# Side-chain replacements in a minibinder against a GrpB family protein

The target was a GrpB family protein from Dikarya.

Target sequence: MKVAIQPYDPDWPLKFREIQAQLFDILHKVDIISIEHVGSTSIPSLMAKPVLDIDIIIPISSLEAARSALKGAKYYDCGEMNVPGRFAFRQPGYGKLDAAHGRGRNGELRYNTYLMIQGCVALRNHLDAKRVLLENQDLREEYASVKNKLKETEFENIGQYASGKTDILCKILRTAGWSEEDLDPVIKANS

Starting minibinder sequence: GNVMLTFLLALIKYLEDVPGMTPEQRRALRDAQAAAREIVREAPDGDRRDLVARSDRLIRRLIATFMPDSTEYDVHSFFFNGLH

Here is the predicted structure of the unmutated complex.
């Protein structure tokens, strides 16, 4: 079932800080740059699915220690998949096949956890998109409008949905200073 | 770019190492692998609308079989950038 986008919930940053504290404790022996709240739930006044996105930023030398620590805390290591430098984890209680789409089995908040090697393109994407959306009310409103339109559209397939999001995503990244060369892989992946 | 084929191939790769697959899961994965090879072979000269429809049907079957509680949108978002 498609998860409904909802109005911004001011409890989301509070929940992030709880999870962040738990992650710092789990990773207390690992060299970490920072743990960041990213994605639409990190942007006040922006409607979003109630699924938090969390980036744990590390130097590459910390990767295997961080992976081991998260697995020891019962996070499921999904690996890099097709996103270089981004190692995805399912929160405790959920496995490889349990994509986050809304509330969990007992009503708990779902969240995505990513180990992000410092300097990778996926991390730049997350941080630049957040920064630009925080700084630009017109872009926030435009992004919300696109989300609403996509939510109400009956697509033949997911490719049409992905293509519909690409224009606004590229506009956001251009505003962040991405060159057309940097944007080309994003456009081609979603066209 | 063929976004549907790219998604199909990423999903197949992700599912290939699922431990303890049921017979239904194993069959769906094998069928998807074989069909995806044919789609890749046909892509340079094939009917785009047909190739997209075939890719979509396989994606939907794989998600329904392996991740029945997830939508196609949720799974796509997980593989590509992760922003919600």
């Amino acid at each position: 079932m498609k998860v409904a986008i909802q109005p911004y919930d001011p409890d989301w940053p509070l929940k992030f800080r709880e999870i962040q504290a738990q992650l710092f404790d789990i990773l207390h022996k690992v060299d970490i740059i920072s743990i960041e709240h990213v994605g639409s739930t990190s942007i006040p006044s922006l409607m979003a699915k109630p699924v938090l996105d969390i980036d744990i930023i590390i130097p590459i030398s910390s990767l295997e220690a961080a992976r081991s620590a998260l697995k020891g805390a019962k996070y499921y290591d999904c690996g890099e998949m097709n996103v270089p430098g981004r190692f995805a984890f399912r929160q405790p209680g959920y496995g490889k096949l349990d994509a986050a789409h809304g509330r969990g089995r007992n009503g708990e908040l779902r969240y995505n956890t990513y180990l992000m090697i410092q300097g990778c393109v996926a991390l730049r994407n997350h941080l630049d998109a957040k920064r630009v959306l925080l700084e630009n009310q017109d872009l926030r409103e435009e992004y919300a409008s696109v989300k609403n339109k996509l939510k109400e559209t009956e697509f033949e397939n997911i490719g049409q949905y992905a293509s519909g999001k690409t224009d606004i995503l590229c506009k956001i990244l251009r505003t962040a200073g991405w060159s057309e060369e940097d944007l080309d892989p994003v456009i081609k992946a979603n066209s | 770019g063929n976004v549907m084929l790219t998604f199909l191939l990423a999903l197949i790769k992700y599912l290939e190492d699922v431990p303890g697959m049921t017979p239904e899961q194993r069959r769906a994965l094998r069928d998807a692998q074989a069909a995806a090879r044919e789609i890749v072979r046909e892509a340079p000269d094939g009917d785009r609308r047909d190739l997209v429809a075939r890719s979509d049907r396989l994606i939907r079957r794989l998600i329904a079989t392996f991740m029945p509680d997830s939508t196609e949108y949720d799974v796509h978002s997980f593989f590509f950038n992760g922003l919600h």

All structures and effects described here were predicted, and none rests on a binding measurement.

## p.Ser70Pro

The replacement p.Ser70Pro, in a binder loop, was predicted to be very harmful relative to the parent, meaning the best design so far and here the starting sequence. Ser70 had only grazed target Ala99 and His101, yet the variant could not be placed reliably on the target. Proline restricts the backbone and lacks an amide hydrogen, so it may have distorted the approach to helix 4.

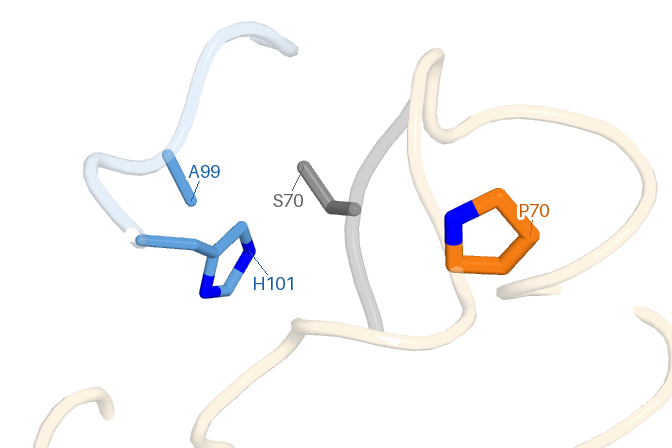
Binder p.Ser70Pro beside target Ala99 and His101, with the old side chain gray, the new one orange and target residues blue. Throughout, dashed lines are the polar contacts of just the one model drawn; the text goes by what most predictions agree on, which may be fewer bonds.

## p.Val18Leu

Predicted affinity was essentially unchanged by the loop replacement p.Val18Leu, and the parent was retained. Valine had rested against target Lys96 and Leu97, whereas leucine kept only Leu97. Elsewhere, binder Arg48 gained a hydrogen bond to the backbone of target Ser191. Either aliphatic side chain seemed adequate beside Leu97.

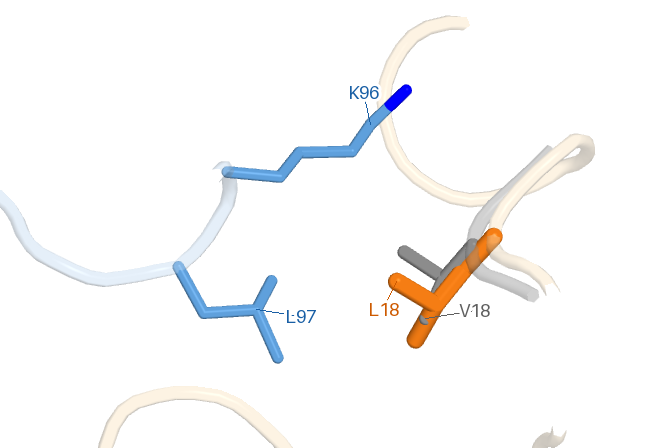
Binder p.Val18Leu with target Lys96 and Leu97.

## p.Asp69Arg

Reversing a loop charge with p.Asp69Arg was predicted to be harmless, but gave no advantage and was not kept. The backbone of Asp69 had hydrogen-bonded to target His101. Arginine lost that bond and lay near the similarly charged target Arg105. These contacts did not explain why the change was tolerated.

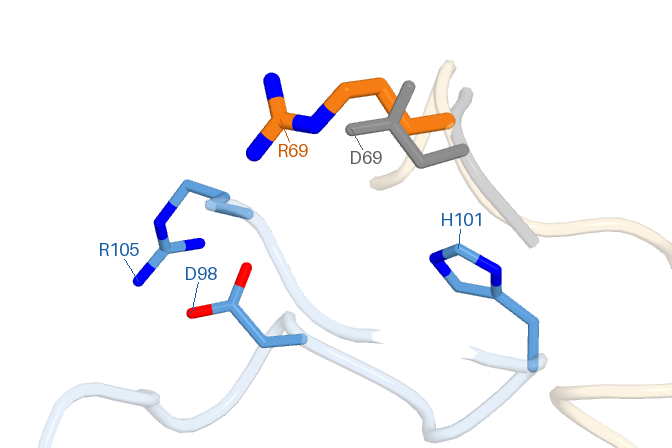
Binder p.Asp69Arg with target Asp98, His101 and Arg105.

## p.Met67Ile

The loop variant p.Met67Ile was expected to be a much weaker binder than the parent. Methionine had lain against target Leu97, and with isoleucine no dependable binding arrangement emerged. Both residues are hydrophobic, which suggested that shape mattered: isoleucine branches next to the backbone and lacks the flexible reach of methionine.

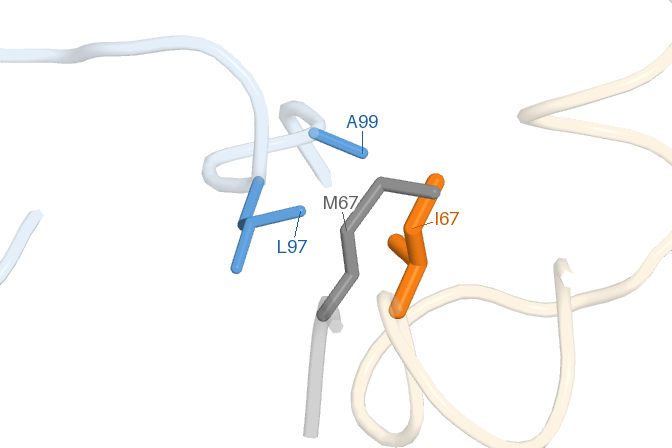
Binder p.Met67Ile with target Leu97 and Ala99.

## p.Phe79Lys

In helix 4, p.Phe79Lys lowered predicted affinity sharply. The phenylalanine ring had packed against target Met81, while the position of the lysine variant on the target was uncertain. Exchanging an aromatic surface for a charged chain probably removed a favorable nonpolar contact and made the site costly to bury.

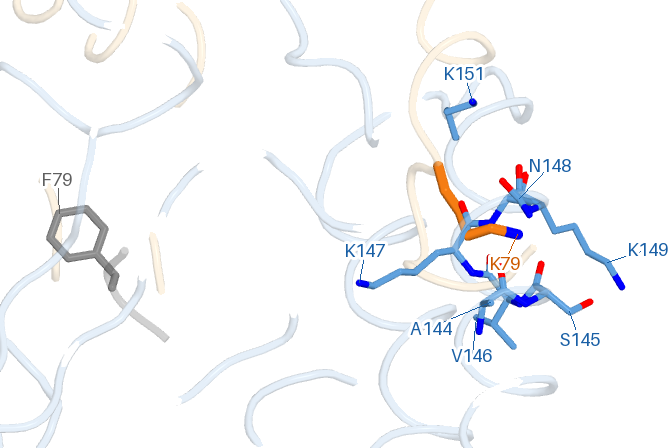
Binder p.Phe79Lys, with the variant superimposed on the parent's pose and target Ala144 to Lys149 and Lys151 drawn.

## p.His84Phe

At the binder's C terminus, p.His84Phe raised predicted affinity, and this variant became the parent. His84 had made backbone hydrogen bonds to target Ser40 and Lys147. Phenylalanine instead settled against target Gly39, Ala129, Leu133 and Leu169, a nonpolar setting that plausibly suited a phenyl ring better than a polar imidazole. Binder Tyr73 also gained contact with target Lys49, and the backbone of binder Gly82 formed a hydrogen bond to target Asn125.

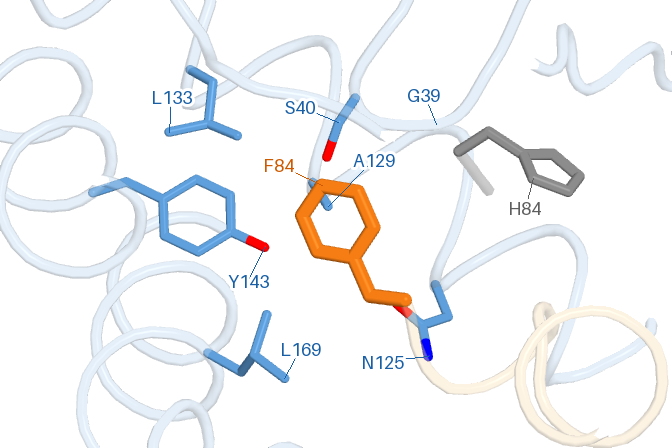
Binder p.His84Phe, with the old binder superimposed on the new pose, among target residues including Gly39, Ser40, Ala129, Leu133 and Leu169.

## p.Val3Leu

The helix 1 variant p.Val3Leu was expected to bind about as well as its Phe84-bearing parent and was not adopted. Like valine, leucine touched target Gly159 and Asn190 and made a main-chain hydrogen bond with target Ser191, although it no longer packed against that serine. A bond between backbones needs no particular side chain, which may account for the tolerance.

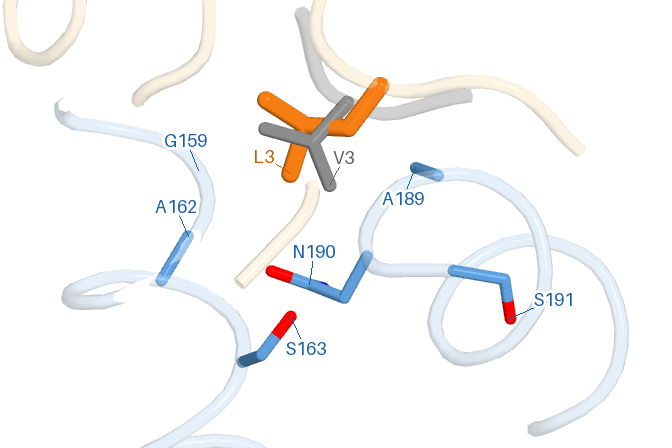
Binder p.Val3Leu with target residues including Gly159, Asn190 and Ser191.

## p.Asn81Arg

In the C-terminal loop, p.Asn81Arg was predicted to be neutral, so asparagine stayed. Asn81 had hydrogen-bonded to target Asp53 and contacted target Tyr114. Arginine packed against both, formed a salt bridge with Asp53 and added a backbone hydrogen bond to target Arg86. The cost of desolvating and ordering a long charged chain may have cancelled these gains.

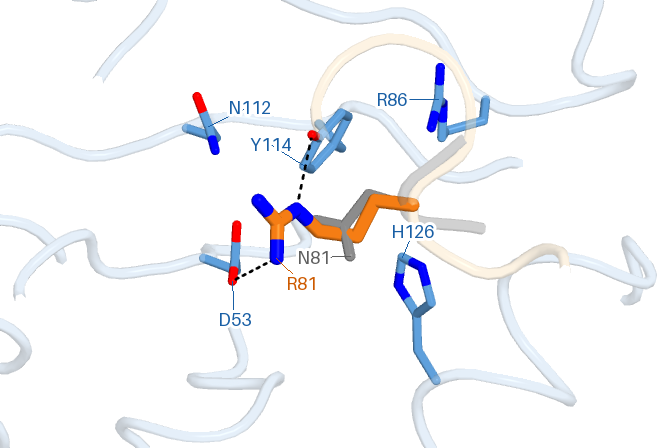
Binder p.Asn81Arg with target Asp53, Arg86, Asn112, Tyr114 and His126.

## p.Tyr73Lys

With p.Tyr73Lys in helix 4, predicted affinity remained about level, and the parent stood. Tyrosine had contacted target Val3, Lys49, Ile158 and Tyr161. Lysine kept Ile158 and Tyr161 but approached the positive charge of target Lys2. Binder Val3 lost its main-chain bond to target Ser191, and binder Glu72 and Asn81 lost contact with target Met1 and Tyr114, respectively. Lysine's methylene groups perhaps preserved the packing that mattered most, though the contacts did not fully explain the tolerance.

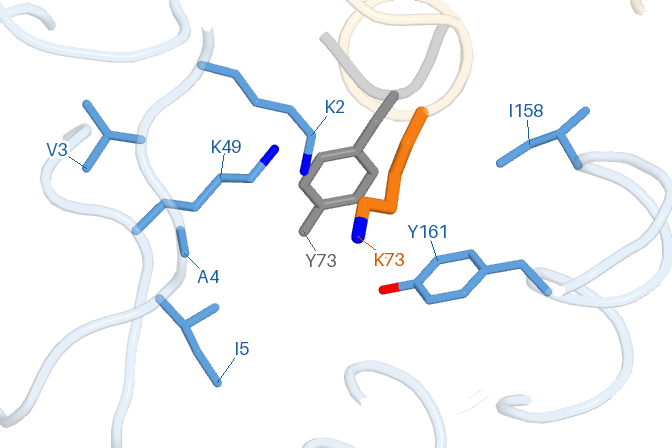
Binder p.Tyr73Lys with target residues including Lys2, Val3, Lys49, Ile158 and Tyr161.

## p.Phe7Asn

The helix 1 replacement p.Phe7Asn was predicted to be harmful. Packing against target Ile158 gave way to a hydrogen bond with target Asn82. Nearby, binder Val3 lost its contact with target Gly159 and its main-chain bond to target Ser191, while binder Met4 parted from target Asn157. The ring apparently helped to seat the start of the helix in a way that a small amide could not.

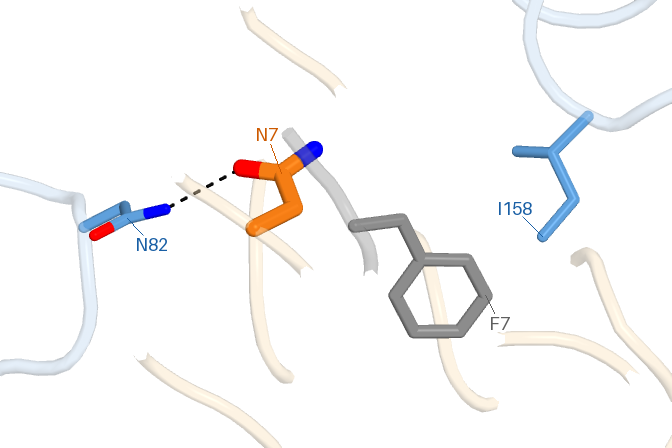
Binder p.Phe7Asn with target Asn82 and Ile158.

## p.His76Tyr

The helix 4 replacement p.His76Tyr was predicted to be helpful and was carried forward with Phe84 in a new parent. Tyrosine preserved histidine's contact with target Ile158 and added a hydrogen bond to target Asn190. Binder Val3 also gained contact with target Ala189. The benefit probably arose because the longer aromatic side chain reached a polar partner without giving up its packing.

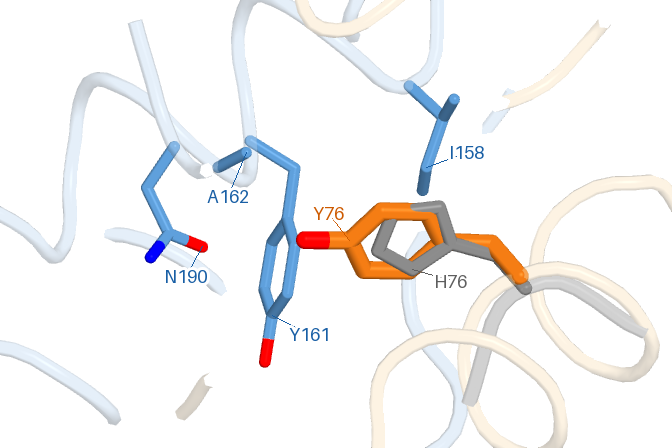
Binder p.His76Tyr with target Ile158, Tyr161, Ala162 and Asn190.

## p.Asp74Arg

The charge reversal p.Asp74Arg in helix 4 gave a far lower predicted affinity than that of the new parent. Arginine still touched target His101, but aspartate's salt bridge to target Lys49 was gone. Binder Asn81 lost its contacts with target Asp53 and Tyr114, and binder Gly82 its bond to target Asn125. New packing of binder Tyr76 against target Ala162, and of binder Leu83 against target Asp53 and His126, did not compensate. An acid facing Lys49 therefore appeared important, perhaps also for positioning the binder's tail.

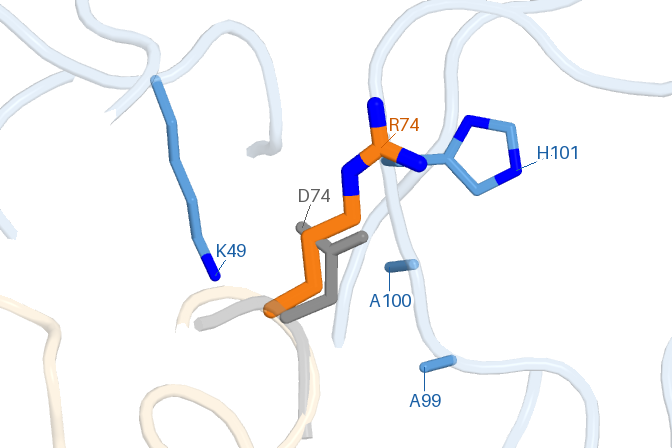
Binder p.Asp74Arg with target Lys49, Ala99, Ala100 and His101.

## p.Gly82Thr

The C-terminal loop variant p.Gly82Thr was expected to be neither a stronger nor a weaker binder and was set aside. Glycine's backbone had hydrogen-bonded to target Asn125 and His126, whereas threonine merely brushed target Asn190. Binder Asn81 traded its contacts with target Asp53 and Tyr114 for packing against target Val83 and His126, and binder Tyr76 reached target Ala162. The loop seemed able to rearrange with little net cost.

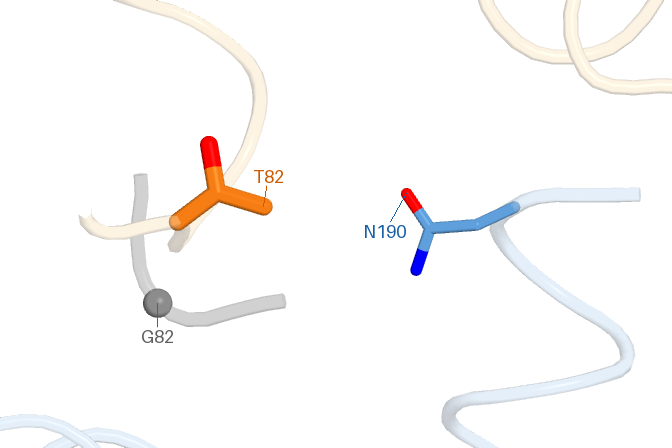
Binder p.Gly82Thr near target Asn190, with the old binder superimposed on the new pose.

## p.Phe79Asn

Predicted affinity was lower with p.Phe79Asn in helix 4. Phe79 had packed against target Met81 and made a backbone hydrogen bond to target Asn82, while asparagine made only glancing contact with target Met81, Val83 and Arg86. Binder Phe84 gained target Tyr143 as a neighbor, and binder Val3 lost target Ala189. Together with the lysine variant, this suggested that position 79 needed a substantial nonpolar surface.

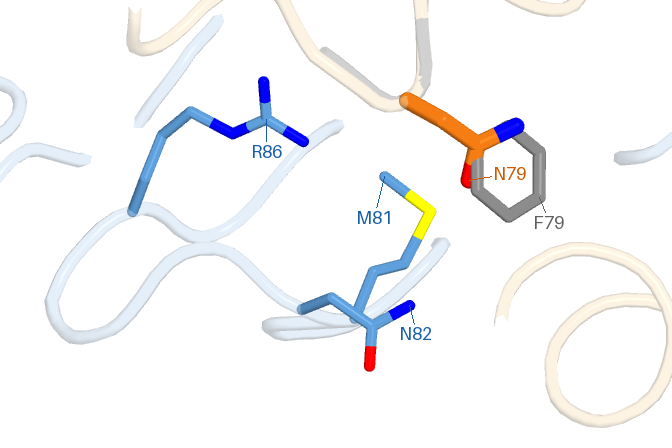
Binder p.Phe79Asn with target Met81, Asn82 and Arg86.

## p.Arg48Ser

In helix 3, p.Arg48Ser was predicted to be harmless but no improvement, leaving the parent in place. Arginine had only skimmed target Ser191, and serine made no lasting contact with the target, as would fit a peripheral position. Added packing of binder Phe84 against target Cys170 and Val186 brought no evident benefit.

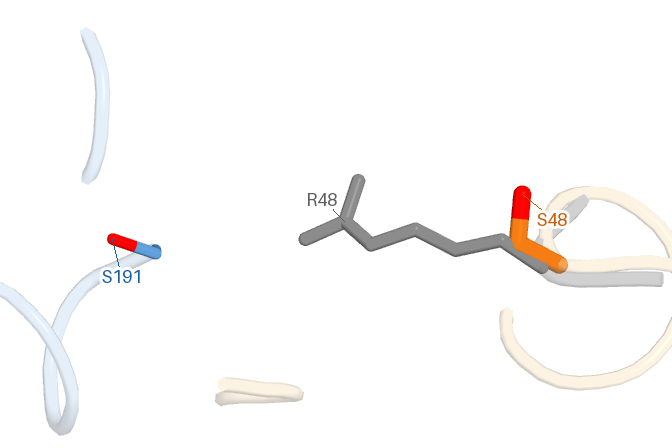
Binder p.Arg48Ser with target Ser191.

## p.Met4Gln

The helix 1 variant p.Met4Gln was expected to be a weaker binder. Methionine had stretched across target Asn157, Ile158 and Gly159, while glutamine offered only a hydrogen bond to Asn157. Binder Val3 lost its packing and main-chain bond with target Ser191, and binder Tyr14 its hydrogen bond to target Arg90, although the backbone of binder Phe78 gained one to target Tyr114. As at position 7, a polar contact seemed a poor substitute for nonpolar coverage of Ile158.

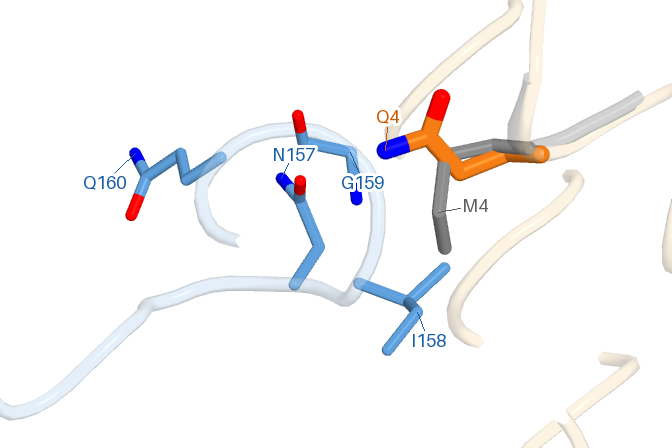
Binder p.Met4Gln with target Asn157, Ile158, Gly159 and Gln160.

## p.Asp56Arg

The helix 3 replacement p.Asp56Arg was predicted to be severely harmful. Arginine retained aspartate's contact with target Asn157 and hydrogen-bonded to the backbone of target Glu156, a bond that binder Arg60 lost. Binder Val3 and Met4 lost contact with target Ala189 and Gly159, respectively, while binder Phe84 gained target Tyr143. Arg56 may have repelled Arg60, one helical turn away, but the contacts alone did not explain so large an effect.

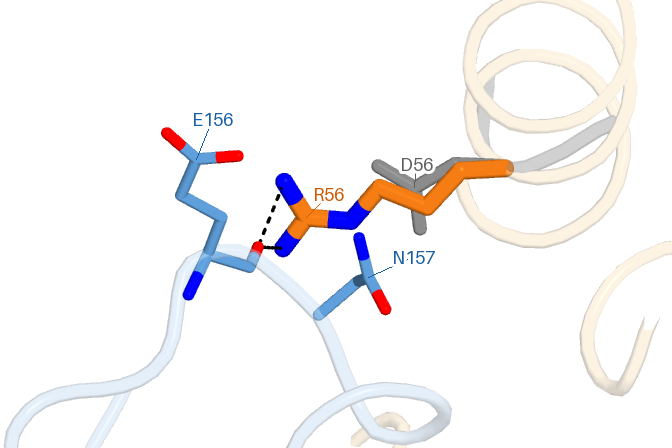
Binder p.Asp56Arg with target Glu156 and Asn157.

## The design carrying p.His76Tyr and p.His84Phe

The best design overall combined p.His84Phe with p.His76Tyr. It was expected to be a stronger binder than the starting design, and its interface was modelled with confidence.

Final minibinder sequence: GNVMLTFLLALIKYLEDVPGMTPEQRRALRDAQAAAREIVREAPDGDRRDLVARSDRLIRRLIATFMPDSTEYDVYSFFFNGLF

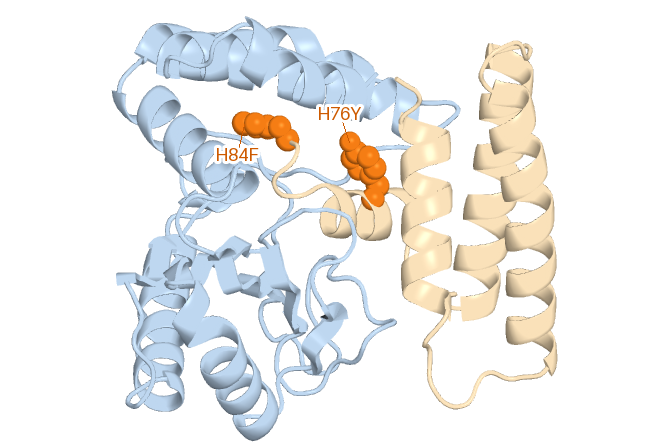
The whole final complex, with the target pale blue, the binder pale orange and the replaced side chains, Tyr76 and Phe84, as orange spheres.

## What the predictions favored

The predictions favored nonpolar coverage of target Ile158 by binder Met4 and Phe7, joined by a tyrosine at position 76 that also reached target Asn190. They likewise favored phenylalanine at binder position 79 against target Met81, phenylalanine at 84 against target Ala129 and Leu169, and methionine at 67 against target Leu97. Aspartate was strongly preferred to arginine at binder position 74, opposite target Lys49, and at position 56. Binder Tyr14 and Phe78 made extensive contacts around target Cys78 and Met81, but their importance was not tested.

Binder positions 3, 18, 48, 69, 73, 81 and 82 each accepted the replacement tried without predicted gain. On these predictions, the changes to avoid were polar side chains at binder positions 4, 7 and 79, charge reversal at 56 and 74, isoleucine at 67 and proline at 70. A new hydrogen bond accompanied higher predicted affinity at position 76, where packing was preserved, but not at positions 4 and 7, where packing was sacrificed.